Design review of an antibody Fv against a Streptomyces ECF sigma factor

The starting design was an antibody Fv modelled against an ECF-subfamily RNA polymerase sigma-70 factor from Streptomyces, possibly a single domain of that protein. All structures were predicted, and each effect came from comparing computed interfaces rather than from measurement.

Target sequence: MHARIRAGDPDAFRELFRDHAQLVYRHAVRTTGDWSAAEDVVSLTFLEAWRLRGKLRDEGASPRPWLMGIAVDDLVREPIR

Starting design: VH: QVQLVQSGAEVKKPGASVKVSCKASGYTFTDYNISWVRQAPGQGLEWMGVISYRGRSKYAQKLQGRVTMTTDTSTSTAYMELRSLRSDDTAVYYCARLDHGGLDVWGQGTTVTVSS VL: DIQMTQSPSSLSASVGDRVTITCRASEDIDEALSWYQQKPGKAPKLLIYAASNLQTGVPSRFSGSGSGTDFTLTISSLQPEDFATYYCQQYDLLLTFGQGTKLEIK

Structure prediction before any mutation:
């Protein structure tokens, strides 16, 4: 999975979103208390994951720590409109 | 060289406010968020909140309503203000650069003493 | 809030010893865990991120492991400069630190 993400494989990113988007959303709702803000965090997190794909150097079994690190930053990032 | 340099030690009375500054250098200020962490004497680290260069912030729930974080992008400086000070707010206050969940660069710390 | 509990609260060890410190999360955080070293009068220093990845410049005698709720920091051969307090920190849901583990010279 990590190598496919680094390579920019679109199927890897579809799997990444499918497998983790709801987790990112639930965590964002817990921290913001706002469903609209949580949707923004999800969108920004996966956009940033695409942008930062070449910097993924974690050796773990899951991309979750990487995604959640990005999501913490996105709690205070400006929404894209 | 990446640095965060904080303002000097402060002594305050209960009920007062304190504002600590954190000046960043050696990196592009707008690329990273700043987190604030405090440490009471002999105690562990306590996360206080995070702020972006544009001034959006998220605070630890325990401090909601008493803390305000701000930034000044033109001077690459972050600020943390804690109001209605109590004796248990006596601590060393750190700013730190947040990089995707990790706090990779820390300021030297600012001692705030709240005493009657 | 995700609570982080470290064990032991303090320990004594000799130079050359292998040391392990544990950290437990109150809910599953996968590998979203960092470890920090703090010496008296100094700011903390990031050692490990994502449970097992060494920060640049950190000696290879430090290693981290675990996933889910149980994590360990290991120092394979303790050096004089390793006497410090160690903190774990989760970043799966905001940020929360453990209470710290003080490592003292025997």
């Amino acid at each position: 999975m990590h190598a496919r993400i680094r390579a920019g494989d679109p199927d890897a990113f579809r799997e990444l979103f499918r497998d983790h988007a709801q987790l990112v959303y639930r965590h964002a709702v817990r921290t913001t208390g706002d469903w609209s803000a949580a949707e923004d965090v999800v969108s920004l997190t996966f956009l940033e994951a695409w942008r930062l794909r070449g910097k993924l150097r974690d050796e773990g079994a899951s991309p979750r720590p990487w995604l959640m690190g990005i999501a913490v930053d996105d709690l205070v990032r400006e929404p894209i409109r | 060289q990446v640095q965060l340099v904080q303002s000097g030690a402060e002594v305050k009375k209960p009920g007062a406010s304190v504002k600590v500054s954190c000046k960043a250098s050696g990196y592009t200020f707008t690329d990273y968020n700043i987190s604030w962490v405090r440490q009471a004497p002999g105690q562990g680290l306590e996360w206080m909140g995070v702020i972006s260069y544009r001034g959006r912030s998220k605070y630890a729930q325990k401090l909601q309503g008493r803390v305000t974080m701000t930034t000044d992008t033109s001077t690459s400086t972050a600020y943390m203000e804690l109001r209605s000070l109590r004796s248990d707010d006596t601590a060393v206050y750190y700013c730190a650069r947040l990089d995707h969940g990790g706090l990779d660069v820390w300021g030297q710390g600012t001692t705030v003493t709240v005493s009657s | 809030d995700i609570q982080m509990t470290q064990s032991p609260s303090s320990l004594s060890a000799s130079v050359g010893d292998r040391v392990t410190i544990t950290c437990r999360a109150s809910e599953d955080i996968d590998e979203a865990l960092s470890w920090y070293q703090q010496k008296p009068g100094k700011a903390p220093k990031l050692l490990i991120y994502a449970a097992s990845n060494l920060q640049t410049g950190v000696p290879s005698r430090f290693s981290g492991s675990g996933s889910g709720t149980d994590f360990t920091l290991t120092i394979s051969s303790l050096q004089p400069e390793d006497f410090a307090t160690y903190y774990c920190q989760q970043y799966d849901l905001l940020l929360t630190f453990g209470q710290g583990t003080k490592l003292e010279i025997k």

Binder residues carry the prefix H: (heavy chain) or L: (light chain), and target residues have none. Numbering is sequential along each chain, not by an antibody scheme.

The light chain sat across the helical target residues H27, R30, T31, R64 and P65. L:E27 formed a salt bridge with R30, while L:D92 formed one with R64 and hydrogen-bonded to H27. In the heavy chain, H:H100 lay against L52, G69 and I70, and CDR-H2 covered V76 and the loop after it. Each round was built on and compared with the reference, the best design up to that point.

Round 1. L:L95A had a strongly negative predicted effect. The CDR-L3 leucine had rested against V72, and with alanine the complex could not be placed reliably. Shortening the side chain probably left a gap, against the target or within the Fv itself. The starting design remained the reference.

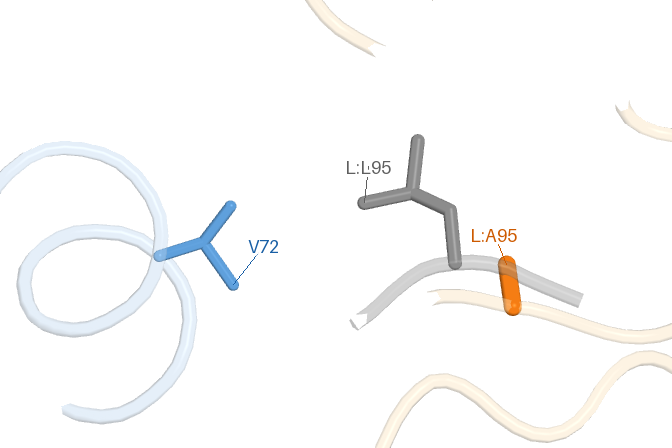
L:L95A near target V72, with the old side chain in gray, the new one in orange and the target residue in blue. These views use one predicted model apiece and draw its polar contacts as dashes; the text follows the consensus of the predictions, so the two can differ.

Round 2. The predicted effect of the neighboring L:L94T was also large and negative. Leucine had lain against T31, whereas the shorter, more polar threonine made no consistent contact. The Fv moved, H:S52 traded V76 for D73, and H:D31 formed a salt bridge with K55. The leucine may have helped hold the original orientation, and it was retained.

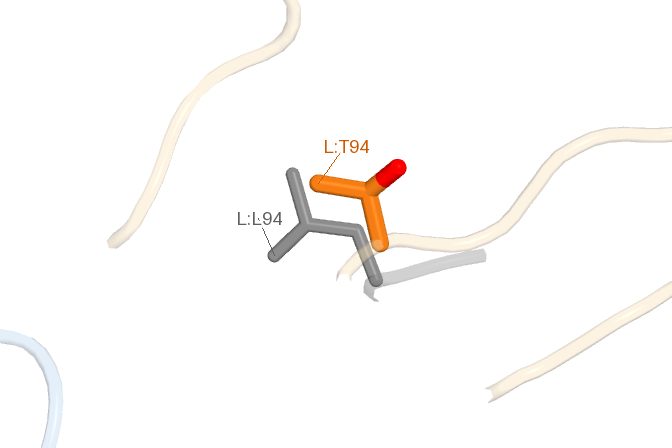
L:L94T, with the old binder laid onto the new pose and no target residue close enough to draw.

Round 3. H:S57T, L:A32D and L:L93D together gave a strongly negative predicted effect. H:T57, like the serine, only grazed V76. L:D32 exchanged alanine's contact with P65 for a salt bridge to R64, and L:D93 replaced leucine's packing across H27, R30 and T31 with a hydrogen bond to T31. The Fv again changed position. Polar bonds seemed a poor trade for nonpolar packing here, though no single substitution could be blamed, and none was kept.

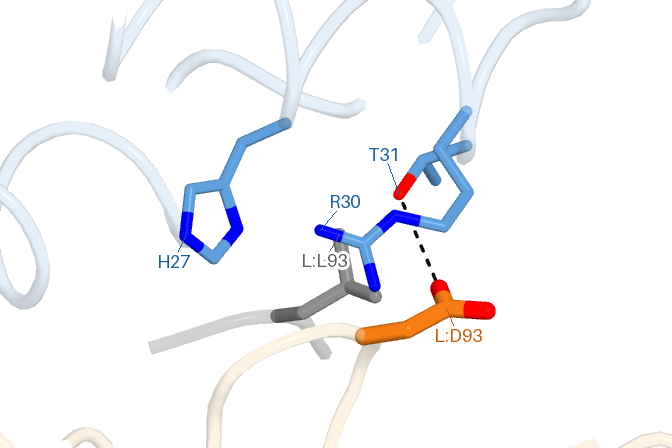
L:L93D with target H27, R30 and T31.

Round 4. For L:A32Y alone, the predicted effect was sharply negative. The small CDR-L1 alanine had fitted against P65, and the tyrosine variant yielded no trustworthy binding mode. An aromatic ring was probably too large for a position so near the target helix, and alanine stayed.

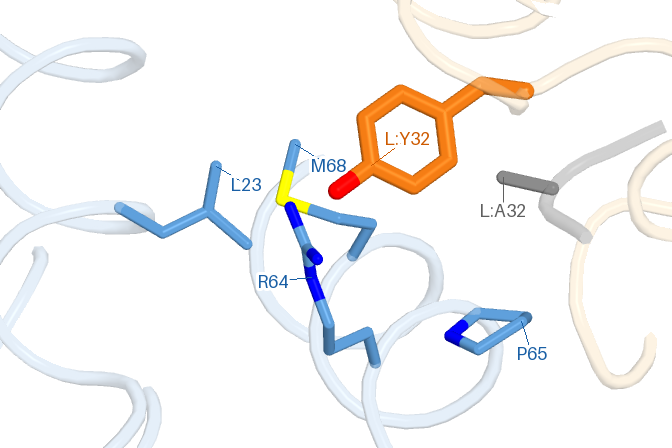
L:A32Y with target L23, R64, P65 and M68.

Round 5. Combining H:R56Y, L:A50V and L:D92Y had a negative predicted effect. H:Y56 still covered V76 to E78 and also reached P79, hydrogen-bonding to E78 instead of the R77 backbone. L:V50 made fuller contact with P65 than alanine had. L:Y92 reached L23 and M68 and bonded to H27 through its backbone, but gave up the R64 salt bridge. Meanwhile L:D28 lost its bond to R64, and L:A32 and L:Y91 came off P65. The added packing apparently did not make up for the disruption around R64 and P65, and the set was dropped.

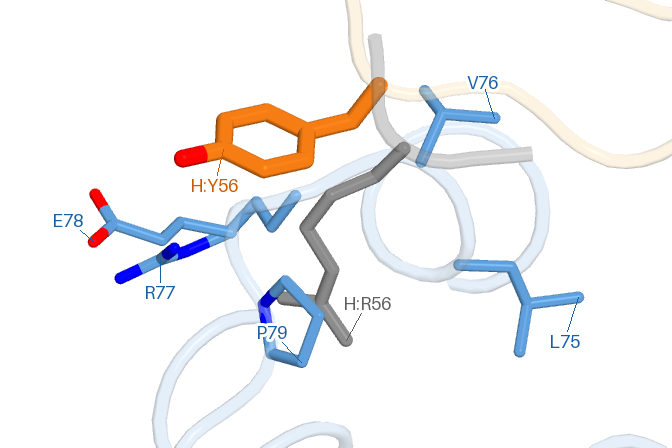
H:R56Y with target L75, V76, R77, E78 and P79.

Round 6. L:E31D produced a large negative predicted effect. The CDR-L1 glutamate had leaned on P65, and with aspartate no dependable pose emerged. The charge was unchanged, so reach may have mattered: losing a methylene removes packing surface and draws the carboxylate toward the backbone. Glutamate was retained.

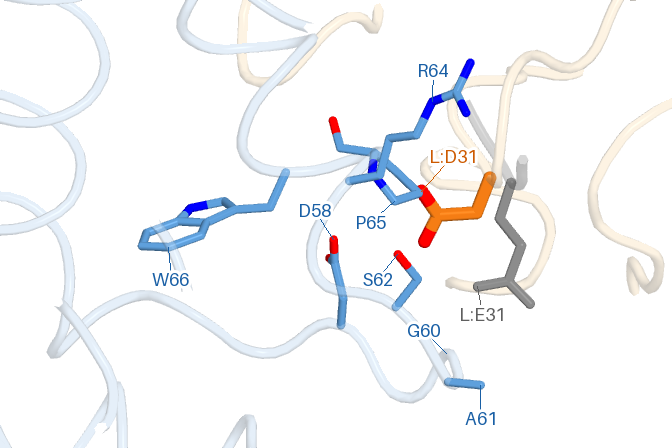
L:E31D laid onto the earlier design's pose, with target D58, G60, A61, S62, R64, P65 and W66.

Round 7. With H:S52G, H:D99P and L:D30G, the predicted effect was positive. H:G52 gave up serine's packing and backbone hydrogen bond at V76, and H:P99 stayed as marginal to D73 as the aspartate had been. L:G30 lost the hydrogen bond to S62 and most of the contact with R64. In return, L:D28 gained a salt bridge to R64, L:A50 settled against P65 and L:N53 against D58, although H:N33 lost its bond to the D73 backbone. Trimming side chains may have let their neighbors fit better, but this round could not divide the credit. The variant became the reference, with all three substitutions.

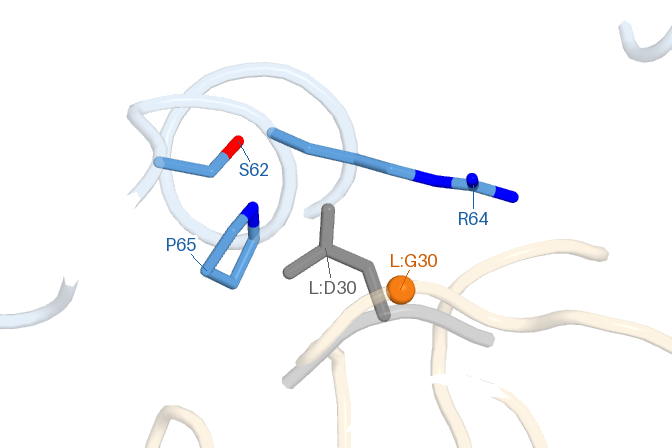
L:D30G with target S62, R64 and P65.

Round 8. H:N33R was about neutral in its predicted effect. In the new reference, this CDR-H1 asparagine hydrogen-bonded to D73 and touched V76. Arginine lay against both and formed a salt bridge with D73, while the contacts of L:N53 with D58 and L:L95 with V72 were lost. The charge pair brought no net gain, and asparagine stayed.

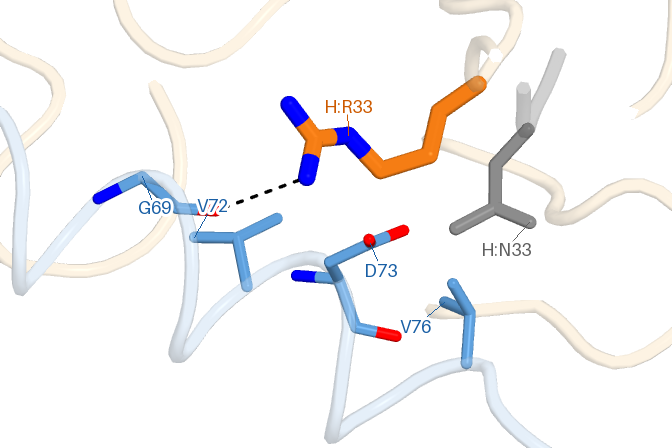
H:N33R with target G69, V72, D73 and V76.

Round 9. A strongly negative predicted effect followed from L:N53Y, L:Y91F and L:L93N. L:Y53 lay against R57 and E59, losing asparagine's contact with D58 and its bond to the E59 backbone. L:F91 kept tyrosine's contacts with P65 and G69. L:N93 still touched H27 but traded the packing at R30 and T31 for a hydrogen bond to T31. As in round 3, a polar residue there came with a poor result, though again in combination. The reference was unchanged.

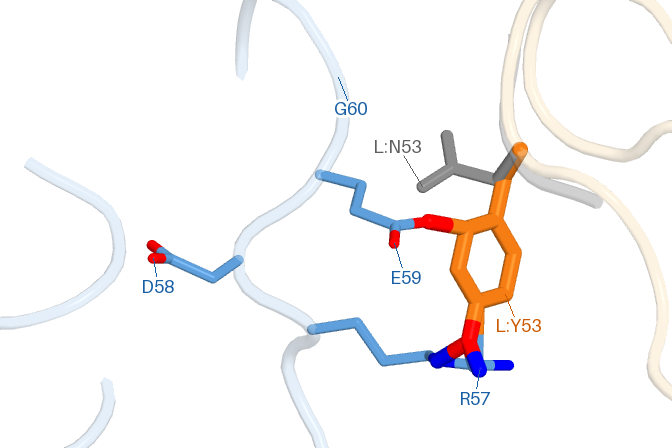
L:N53Y with target R57, D58, E59 and G60.

Round 10. H:V50E, L:D28E and L:Y91F were likewise strongly negative in predicted effect. H:V50 had skimmed V76, L:D28 had held R64 through both backbone and side chain, and L:Y91 had covered P65 and G69. The variant could not be positioned with confidence. A charge beside V76, a longer acid at R64 or the missing tyrosine hydroxyl could each have contributed, and all were discarded.

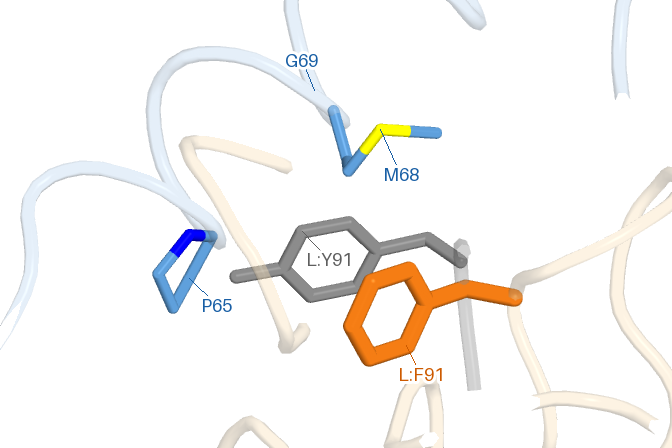
L:Y91F with target P65, M68 and G69.

Round 11. H:G101P left the prediction essentially unchanged. The CDR-H3 glycine had only brushed G69, and proline made no lasting contact, suggesting that the position contributed little directly. L:L95 again lost V72 without evident cost, so that contact alone probably did not explain round 1. Glycine was kept.

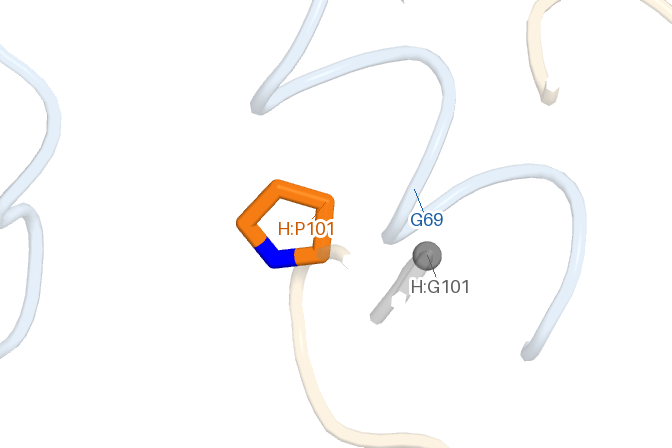
H:G101P with target G69.

Round 12. The predicted effect of L:I29D was heavily negative. Isoleucine had hardly touched R64, and aspartate was just as peripheral to H27 and R64. Yet the Fv shifted, breaking the L:D28 backbone bond and the L:D92 salt bridge to R64, despite new packing at R30, M68 and A71. This position usually points inward to support CDR-L1, so a charge there may have distorted the loop. Isoleucine remained.

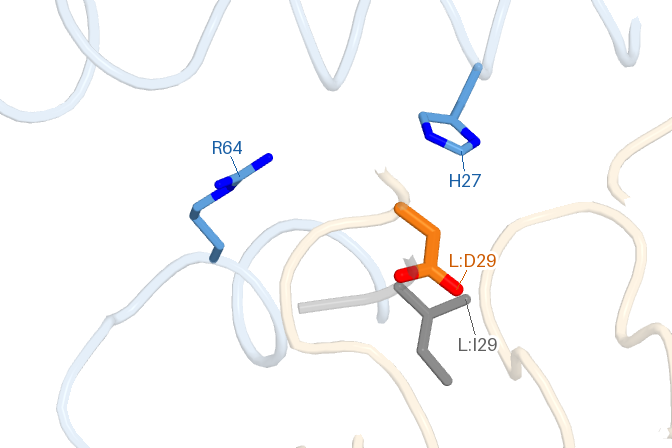
L:I29D with target H27 and R64.

Round 13. L:N53D had a negligible predicted effect. Aspartate preserved asparagine's contact with D58 and its hydrogen bond to the E59 backbone, although it put a negative charge close to D58. Shape appeared to matter more than charge at this CDR-L2 position. The substitution was not adopted.

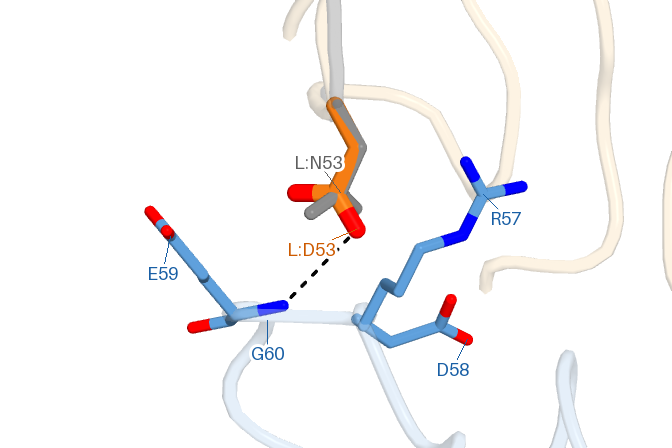
L:N53D with target R57, D58, E59 and G60.

Round 14. For H:P99N, the predicted effect was positive. Proline had been at the fringe of D73, asparagine was at the fringe of R57, and H:H100 lost a hydrogen bond to D73. These contacts did not account for the gain, which may have come from a less constrained CDR-H3. The variant became the reference.

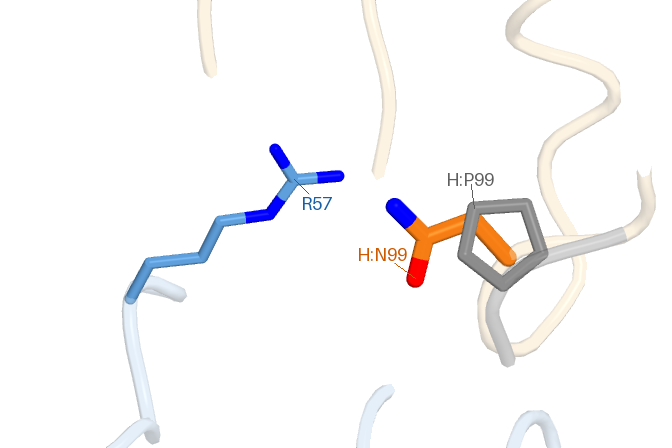
H:P99N with target R57.

Round 15. The reversion L:G30D had a large negative predicted effect. Where glycine had scarcely met R64, aspartate again lay against it and hydrogen-bonded to S62. However, L:D28 lost its R64 salt bridge, and L:E31 switched its hydrogen bond from S62 to the A61 backbone. The aspartate seemed to compete with its neighbors for the same partners. This isolated one substitution from round 7 and supported glycine, which stayed.

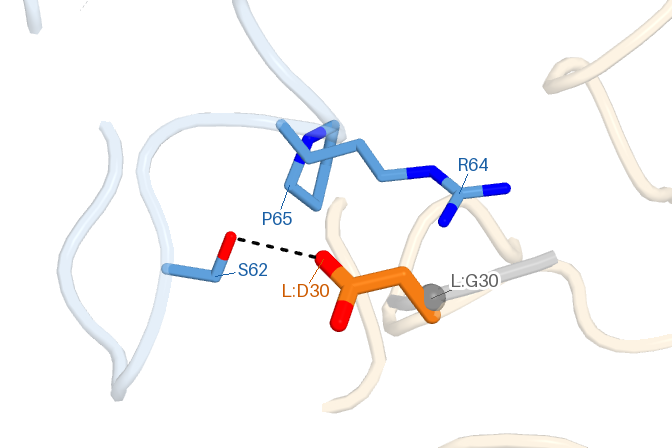
L:G30D with target S62, R64 and P65.

Round 16. H:G102I gave a positive predicted effect. Neither residue made steady contact with the target. Nearby, H:H100 gained backbone and side-chain hydrogen bonds to D73, and H:R56 picked up contact with E78, while the bonds from H:N33 to the D73 side chain and from L:E31 to S62 were lost. Isoleucine may have acted indirectly by steadying CDR-H3. It was carried into the reference.

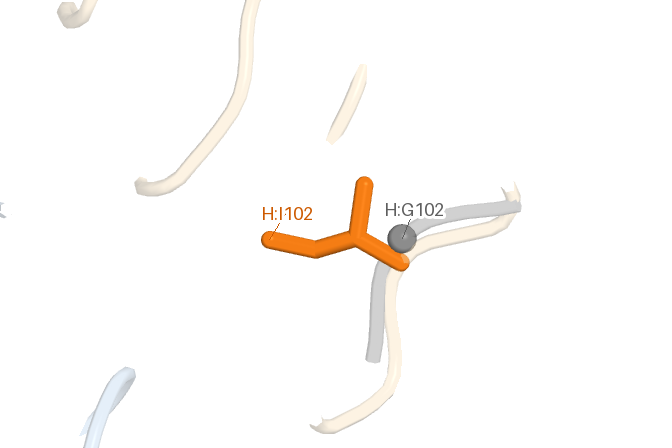
H:G102I, with no target residue close enough to draw.

The best design was that of round 16, which differed from the start by H:S52G, H:D99N, H:G102I and L:D30G. Its interface was modelled with confidence, and the overall predicted effect was strongly positive.

Final design: VH: QVQLVQSGAEVKKPGASVKVSCKASGYTFTDYNISWVRQAPGQGLEWMGVIGYRGRSKYAQKLQGRVTMTTDTSTSTAYMELRSLRSDDTAVYYCARLNHGILDVWGQGTTVTVSS VL: DIQMTQSPSSLSASVGDRVTITCRASEDIGEALSWYQQKPGKAPKLLIYAASNLQTGVPSRFSGSGSGTDFTLTISSLQPEDFATYYCQQYDLLLTFGQGTKLEIK

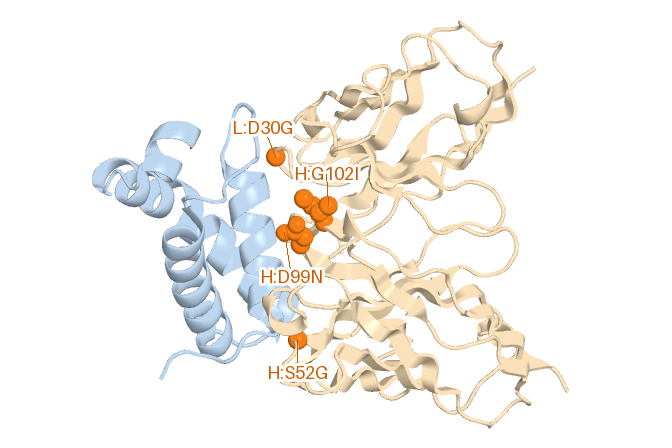
The whole final complex, with the target in pale blue, the binder in pale orange and the side chains that differ from the start as orange spheres.

Against this target, the predictions favored acidic side chains facing the arginines: L:D28 and L:D92 at R64, and L:E27 at R30. They preferred glycine at L:30, apparently leaving R64 to the neighboring acids. Around P65 they favored a close fit from the long L:E31, the small L:A32 and the aromatic L:Y91. CDR-L3 fared best with its leucines, L:L93 and L:L94 covering the H27, R30 and T31 patch and L:L95 probably giving support. On the heavy-chain side, H:H100 and H:N33 hydrogen-bonded to D73, and H:R56 lay along V76 to P79. The favored asparagine at H:99 and isoleucine at H:102 seemed to work through loop shape.

The predictions argued against shortening L:E31, L:L94 or L:L95, adding bulk at L:32, and placing aspartate at L:29 or L:30. Polar residues at L:93 and phenylalanine at L:91 were also suspect, though they were tried only in combinations. A new salt bridge or hydrogen bond was not enough in itself, particularly when it displaced the existing contacts at R64 and P65.